# Redesigning a nanobody against a Clostridiales nucleotidyltransferase domain

The target is a polymerase beta nucleotidyltransferase domain-containing protein from a Clostridiales bacterium.

Target sequence: MPFKHGVDEEWKQRLEGEIERMKSIFPTMGIQKALLFGSAARGDVTESSDIDLILIKDTEARFLDRLEEALAALEPRVDLDVLVYTPEEFEELVRTRPFFERALKEGRVLYEA

Starting nanobody, numbered sequentially rather than by an antibody scheme: QVKLEESGGGLVQAGGSLRLSCAASGRIFGFDIMGWFRQTPGKERELVAAIEWFDGSTHYADSVKGRFTISRDNAKSTVYLQMNSLKPEDTAVYYCAAGGGPDNSYYWGPGTQVTVSS

Modelled complex:
């Protein structure tokens, strides 16, 4: 069976590099917390993997405006799923949606103010 | 900015089938729901079908249940609408929508015409 060892390792390095770059930006974004979840948080990285982030921020902005503000600040260089919730919104999601409960339990906290 | 692109619309006879596709441009996303609305002249847009992005739950308008199926590509931000047993009443412009959140904010596609003739 062919093994693509170099491709997977290169992709892991690229994702970790991107994560470290974003961590240097988080303090400027007015967020309370940044949570990495999904395959990158578990270390199950392949060439099709993206970065999945939840950002917690007190904000009055509309949901999609929050997304555009985050993308403008982060200028991601890899595929990124980013969701921005207020603390109250995220707490409710964790209480009511098993997916978010798992993300909180299994995720990597990248930043906490 | 995220852009949505629909395809698969057209003219079909009653009883026929069409498959619509919608893809989000780029690979940078923040949606919790994606789906399809439709609009006939002089009426409000109405929900046809939607899929919740992270848990896969589906929602359908009563008028299309059993005839239409929404699905998604696991590897992409792409949704499909399989429309079977089409009726003249299904004639409309079909719009892809993505977003959601607590305020029901959506990006919208430009729309694709579906015309079902007798």
């Amino acid at each position: 069976m062919p093994f693509k060892h170099g491709v997977d390792e290169e992709w892991k390095q690229r994702l970790e590099g991107e994560i470290e770059r974003m961590k240097s930006i988080f303090p400027t974004m007015g967020i309370q917390k940044a949570l990495l979840f999904g395959s990158a948080a578990r270390g199950d990285v392949t060439e099709s993997s993206d970065i999945d982030l939840i950002l917690i921020k007190d904000t009055e902005a509309r949901f999609l405006d929050r997304l555009e503000e985050a993308l403008a600040a982060l200028e991601p260089r890899v595929d990124l799923d980013v969701l921005v919730y207020t603390p109250e919104e995220f707490e409710e999601l964790v209480r009511t949606r098993p997916f978010f409960e798992r993300a909180l339990k299994e995720g990597r906290v990248l930043y906490e103010a | 900015q995220v852009k949505l692109e629909e395809s698969g619309g057209g003219l079909v006879q009653a009883g026929g089938s069409l498959r619509l596709s919608c893809a989000a441009s780029g690979r940078i996303f923040g949606f919790d729901i994606m789906g399809w609305f439709r609009q006939t002249p002089g009426k409000e847009r109405e929900l046809v079908a939607a899929i919740e992005w992270f848990d896969g739950s589906t929602h359908y308008a009563d008028s299309v249940k059993g005839r239409f199926t929404i699905s998604r590509d696991n590897a992409k931000s792409t949704v499909y609408l399989q429309m079977n047993s089409l009726k003249p009443e299904d004639t409309a412009v079909y719009y892809c929508a993505a977003g959601g959140g607590p305020d029901n904010s959506y990006y919208w596609g430009p729309g694709t015409q579906v015309t079902v003739s007798s």

Every structure and outcome here is a computed prediction, and none has been measured.

## 1. Positions 99 and 106

G to L at position 99 with Y to H at position 106: a large predicted impairment. In the parent, the best design so far, both CDR3 residues graze target L64, and G99 also brushes target F63. The candidate cannot be placed reliably on the target. Leucine may crowd the loop, though either substitution could be responsible.

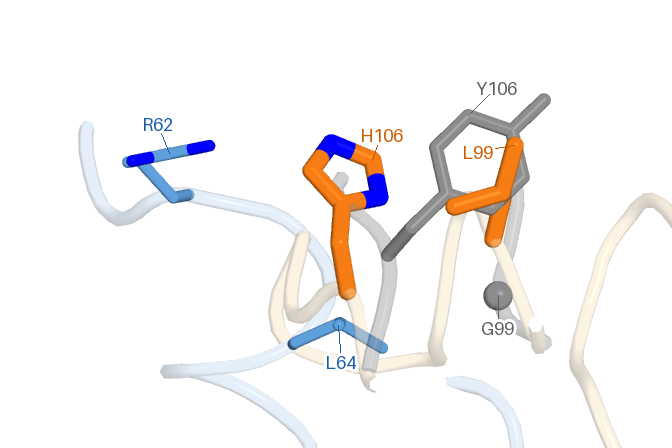
G to L at 99 and Y to H at 106 on the parent's pose, with old side chains gray, new ones orange, and target R62 and L64 blue. Each close-up shows one of several predicted models, with close polar atoms joined by dashes; the discussion ignores those that don't recur across predictions.

## 2. Positions 29 and 54

The candidate with F to Y at positions 29 and 54 is predicted to bind much less tightly than the parent. Binder F29, in CDR1, rests on target D81 and makes a backbone hydrogen bond with L80. Binder F54, in CDR2, sits against target F37, L83 and F99. No dependable complex emerges, perhaps because that greasy patch accommodates a hydroxyl poorly.

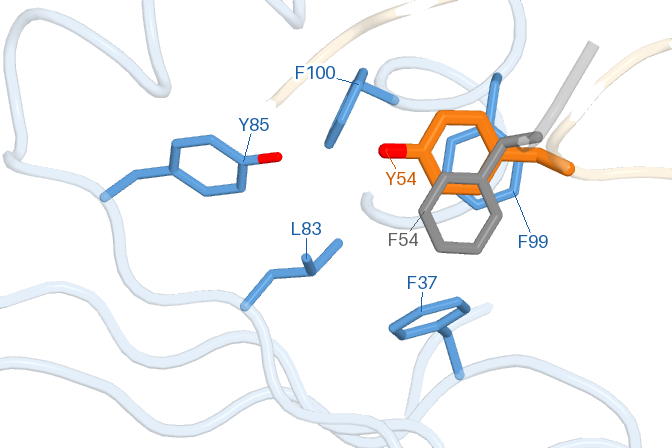
F to Y at 54, beside target F37, L83, Y85 and F99.

## 3. Positions 55 and 103

Once D to N at position 55 and D to E at position 103 are introduced, predicted binding becomes far weaker. Binder D55, in CDR2, only skims target R97, while D103, in CDR3, lies against target F63 and hydrogen-bonds to its backbone. The new placement is uncertain. Glutamate may be too long for that bond, and asparagine gives up a charge near the arginine.

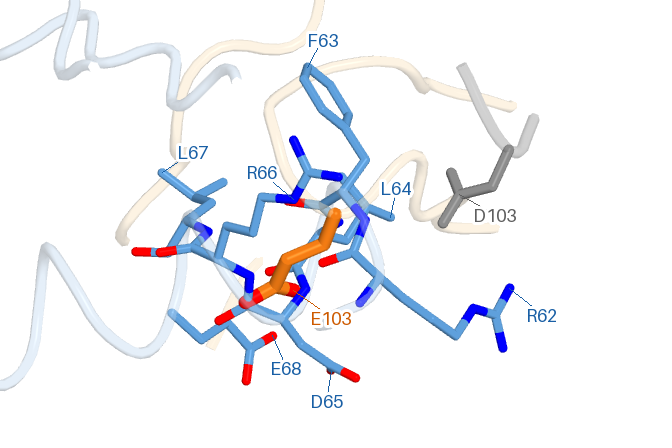
D to E at 103 on the parent's pose, near target R62, F63 and L64.

## 4. Positions 101 and 105

G to D at position 101 with S to T at position 105 is flagged as probably much looser in the model. In the parent's CDR3, G101 brushes target F63, and S105 hydrogen-bonds to target R62 while leaning on L64. The candidate finds no convincing fit. A charge or an extra branch may sit badly beside these hydrophobic residues.

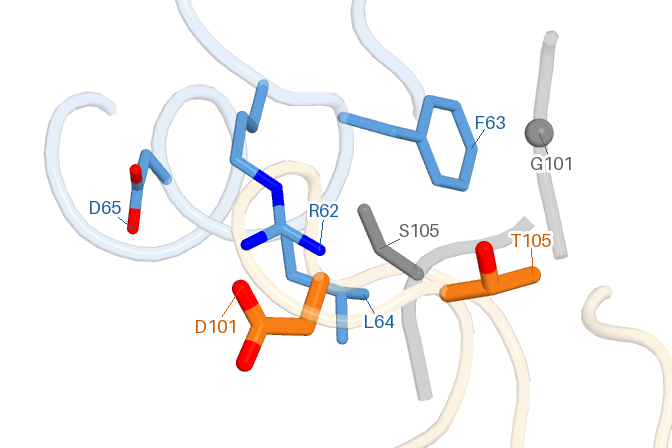
G to D at 101 and S to T at 105 on the parent's pose, with target R62 through D65.

## 5. Positions 30 and 100

With G to W at position 30 and G to L at position 100, the modelled candidate looks like a far worse binder. Binder G30, in CDR1, lightly touches target F63, L67, V82 and L83, and G100, in CDR3, grazes F63. There may be no room for such bulky replacements, and no reliable arrangement is found.

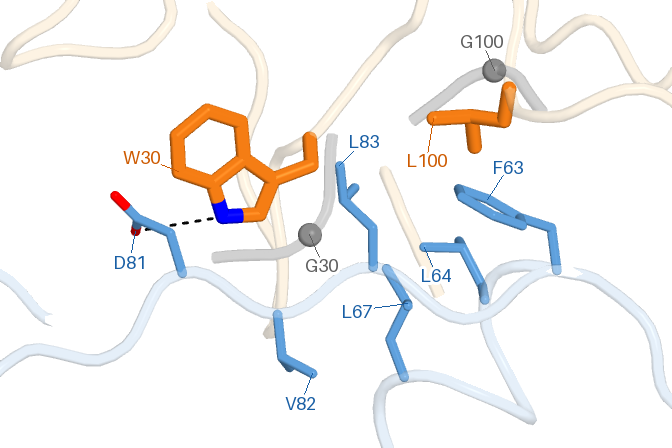
G to W at 30 and G to L at 100, among target F63, L67, V82 and L83.

## 6. Positions 30 and 54

G to N at position 30 with F to I at position 54: a large computed impairment. The new contacts are uncertain. Isoleucine is hydrophobic but probably cannot cover target F37, L83 and F99 as the ring does, while asparagine may crowd the space by target V82.

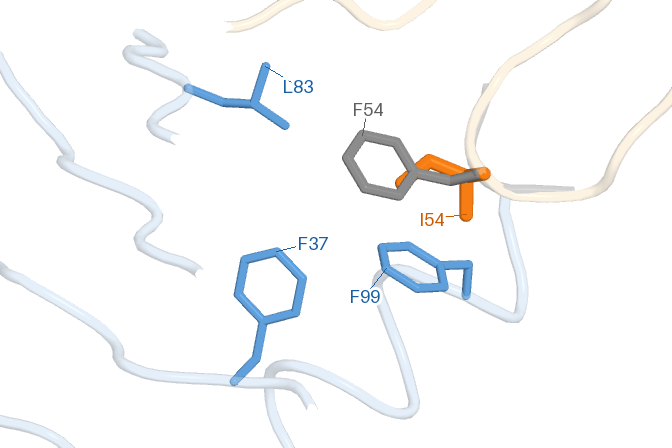
F to I at 54 on the parent's pose, facing target F37, L83 and F99.

## 7. Positions 54 and 103

The candidate with F to I at position 54 and D to I at position 103 is expected to bind less tightly than the parent. It gives up both the aromatic ring and the side chain that hydrogen-bonds to target F63. Without a trustworthy pose, contacts cannot explain why the setback is milder than candidate 6's.

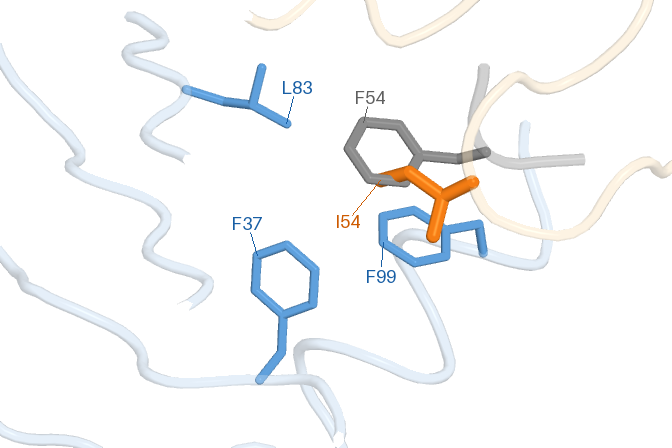
F to I at 54, with target F37, L83 and F99.

## 8. Positions 28 and 30

Once I to R at position 28 and G to S at position 30 are introduced, the nanobody becomes a tighter predicted binder. In CDR1, I28 rests on target L71 and P76. Its replacement lies along target P76, V78 and D79, hydrogen-bonding to the backbones of P76 and V78 and forming a salt bridge with D79.

Binder S30 replaces glycine's glancing contacts with packing and a hydrogen bond to the backbone of target V82. Both substitutions plausibly satisfy exposed backbone groups, so neither gets sole credit. This candidate becomes the parent.

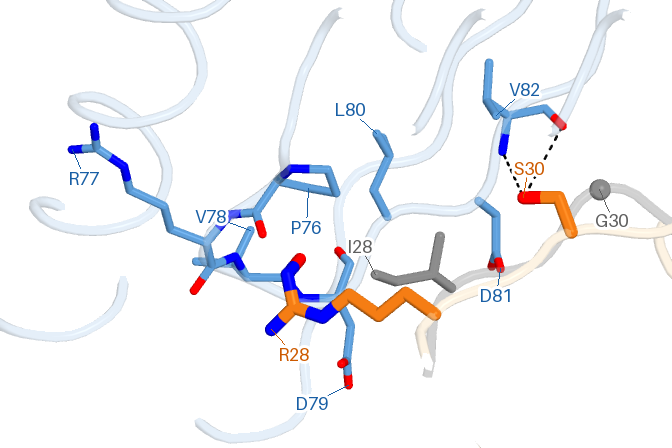
I to R at 28 and G to S at 30, along target P76 through V82.

## 9. Positions 101 and 104

G to P at position 101 with N to D at position 104 comes out as probably tighter in the model. Binder P101 only brushes target F63, as glycine does, plus Y85 and R97. Position 104 makes no lasting contact either way.

Elsewhere, binder D32 gains a salt bridge with target R97, binder E52 settles against R97, and binder P102 meets target Y85. Meanwhile D32 leaves target L83, and binder D55 loses a salt bridge with R97. Proline may stiffen CDR3 in a useful shape, though its effect is not isolated. Both substitutions carry forward into the new parent.

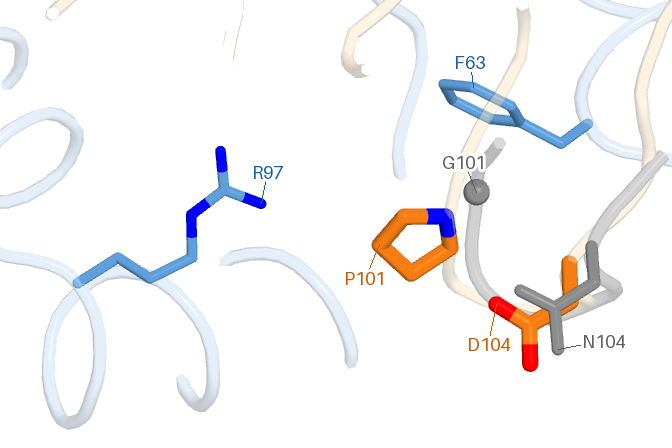
G to P at 101 and N to D at 104, with target F63 and R97.

## 10. Positions 32 and 103

With D to E at positions 32 and 103, the candidate looks like a much worse binder in the prediction. Binder D32, in CDR1, touches target F63, hydrogen-bonds to Y85 and pairs with R97, while binder D103 holds the F63 backbone. The charges are unchanged, yet no credible pose remains, suggesting that length matters at one or both sites.

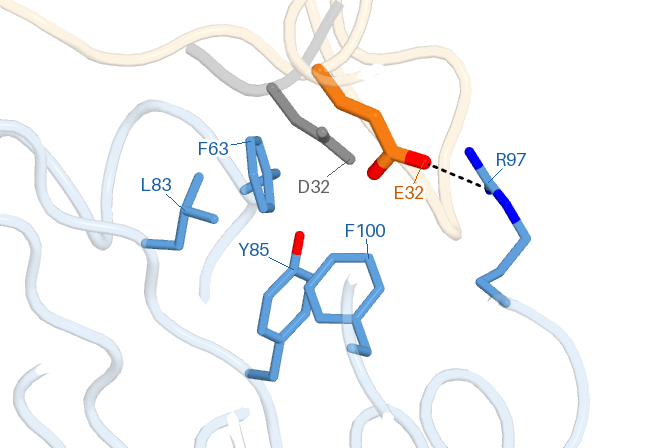
D to E at 32, near target F63, Y85 and R97.

## 11. Positions 28 and 30

R to I at position 28 with S to G at position 30: a predicted impairment. In this parent, binder R28 simply rests on target P76, and isoleucine keeps that contact while adding L71. Glycine, however, loses the hydrogen bond to target V82. This hints that serine matters, but contacts also shift elsewhere and the pair remains unseparated. The parent keeps R28 and S30.

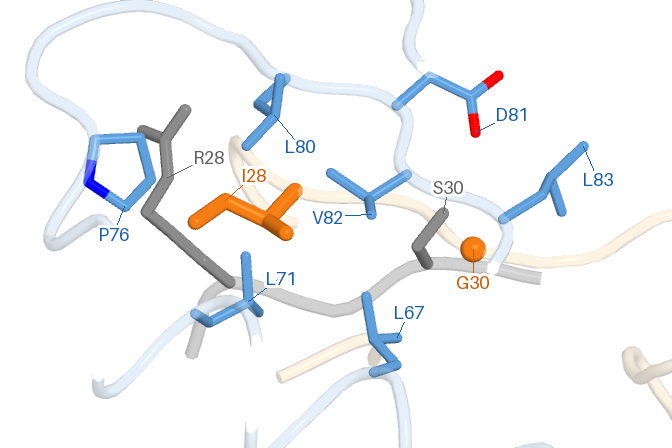
R to I at 28 and S to G at 30, with target L71, P76 and V82.

## 12. Positions 98 and 101

The candidate with A to M at position 98 and P to G at position 101 is computed to bind far less tightly. Binder residue 98, in CDR3, grazes target L64 either way, and G101 keeps only a faint touch on target F63. Farther off, binder S30 loses its hold on target V82, and binder E52 stops packing against R97. A new salt bridge from binder R28 to target D50 apparently cannot compensate for the shifted fit.

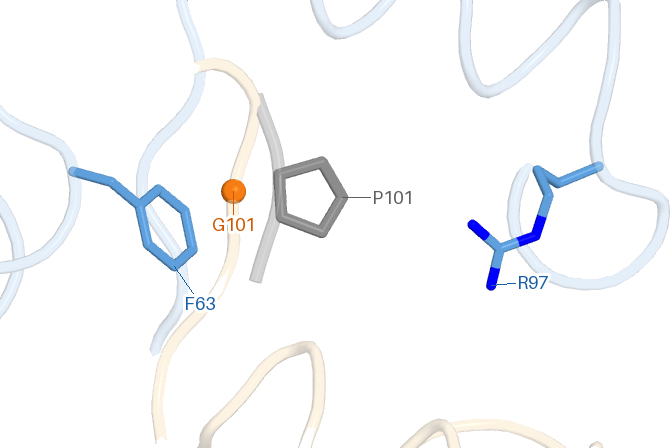
P to G at 101, beside target F63 and R97.

## 13. Positions 28 and 105

Once R to G at position 28 and S to G at position 105 are introduced, modelled binding becomes much weaker. Binder R28 leans on target P76, and S105 now sits against target L64 and hydrogen-bonds to its backbone. Glycine removes both side chains and may loosen the loops, which could explain the unsettled placement.

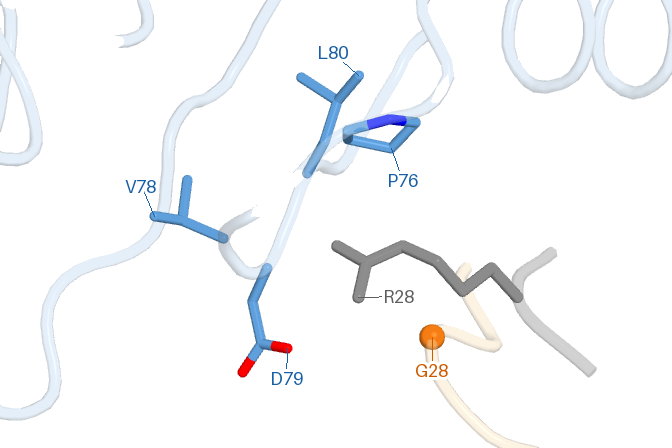
R to G at 28 on the parent's pose, near target P76, V78 and D79.

## 14. Positions 54 and 105

F to P at position 54 with S to N at position 105 is flagged by the prediction as probably far looser. No clear pose results. Proline is unlikely to replace the ring's contact with target F37, D81, L83 and F99, and asparagine may not reproduce serine's bond to target L64.

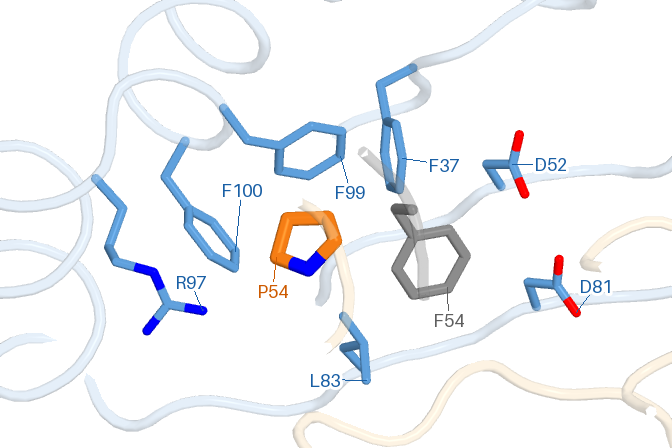
F to P at 54, among target F37, D81, L83 and F99.

## 15. Positions 54 and 100

With F to P at position 54 and G to L at position 100, the modelled candidate looks like a much worse binder. Its placement is unresolved. Losing F54 is a recurring suspect, but leucine near target F63 also appears in candidate 5, so both may contribute.

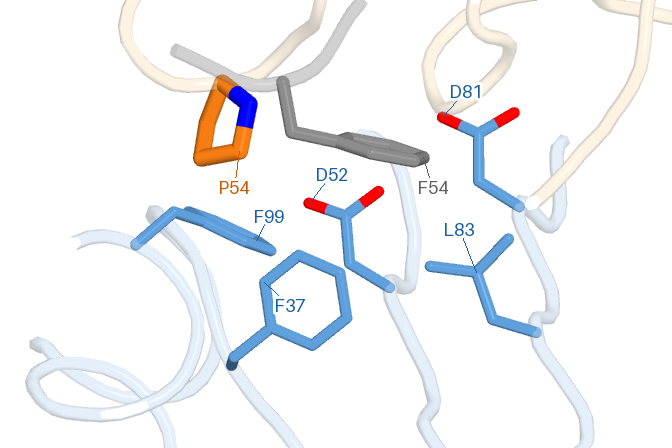
F to P at 54 on the parent's pose, with target F37, L83 and F99.

## 16. Positions 33 and 52

I to E at position 33 with E to D at position 52: a large predicted impairment. Binder E52, in CDR2, lies against target R97 and forms a salt bridge that aspartate may be too short to keep. Binder I33, in CDR1, has no persistent target contact, so a charge there might disturb the nanobody itself. The candidate has no reliable pose to settle the question.

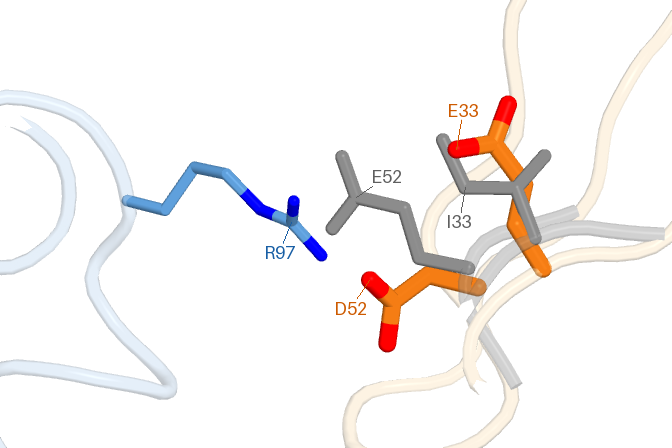
I to E at 33 and E to D at 52 on the parent's pose, with target R97.

## What the predictions favor

The best design is candidate 9, carrying I to R at 28, G to S at 30, G to P at 101 and N to D at 104. It is predicted to bind far better than the start, with moderate confidence in its interface.

Final sequence: QVKLEESGGGLVQAGGSLRLSCAASGRRFSFDIMGWFRQTPGKERELVAAIEWFDGSTHYADSVKGRFTISRDNAKSTVYLQMNSLKPEDTAVYYCAAGGPPDDSYYWGPGTQVTVSS

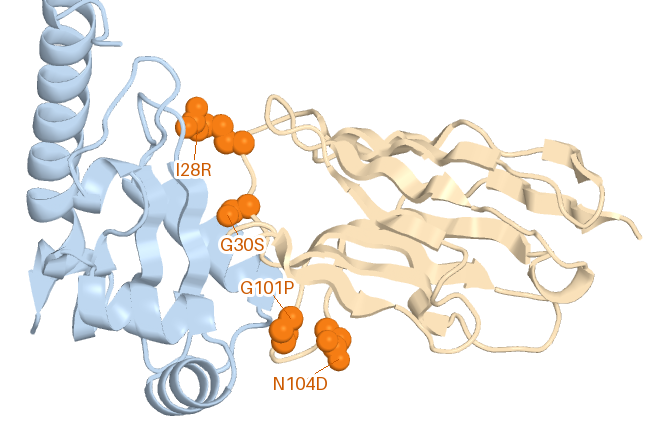
The final complex, with the target pale blue, the binder pale orange and side chains that differ from the start as orange spheres.

The predictions favor phenylalanine at binder position 54 against the target's F37, L83 and F99 patch, and the acids D32 and E52 around target R97. They favor short polar side chains that reach the target's backbone: S30 to V82, D103 to F63 and S105 to L64. Binder R28 and P101 each belong to a favorable pair. Binder P102, against target F63, Y85 and E89, and Y107, at target L64 and E68, complete the interface but are never varied.

Because substitutions always come in pairs, single-position lessons are inferences. With that caution, the predictions argue against replacing F54, adding bulk at 30 or 98 through 100, exchanging S105, or changing the length of the acids at 32, 52 and 103.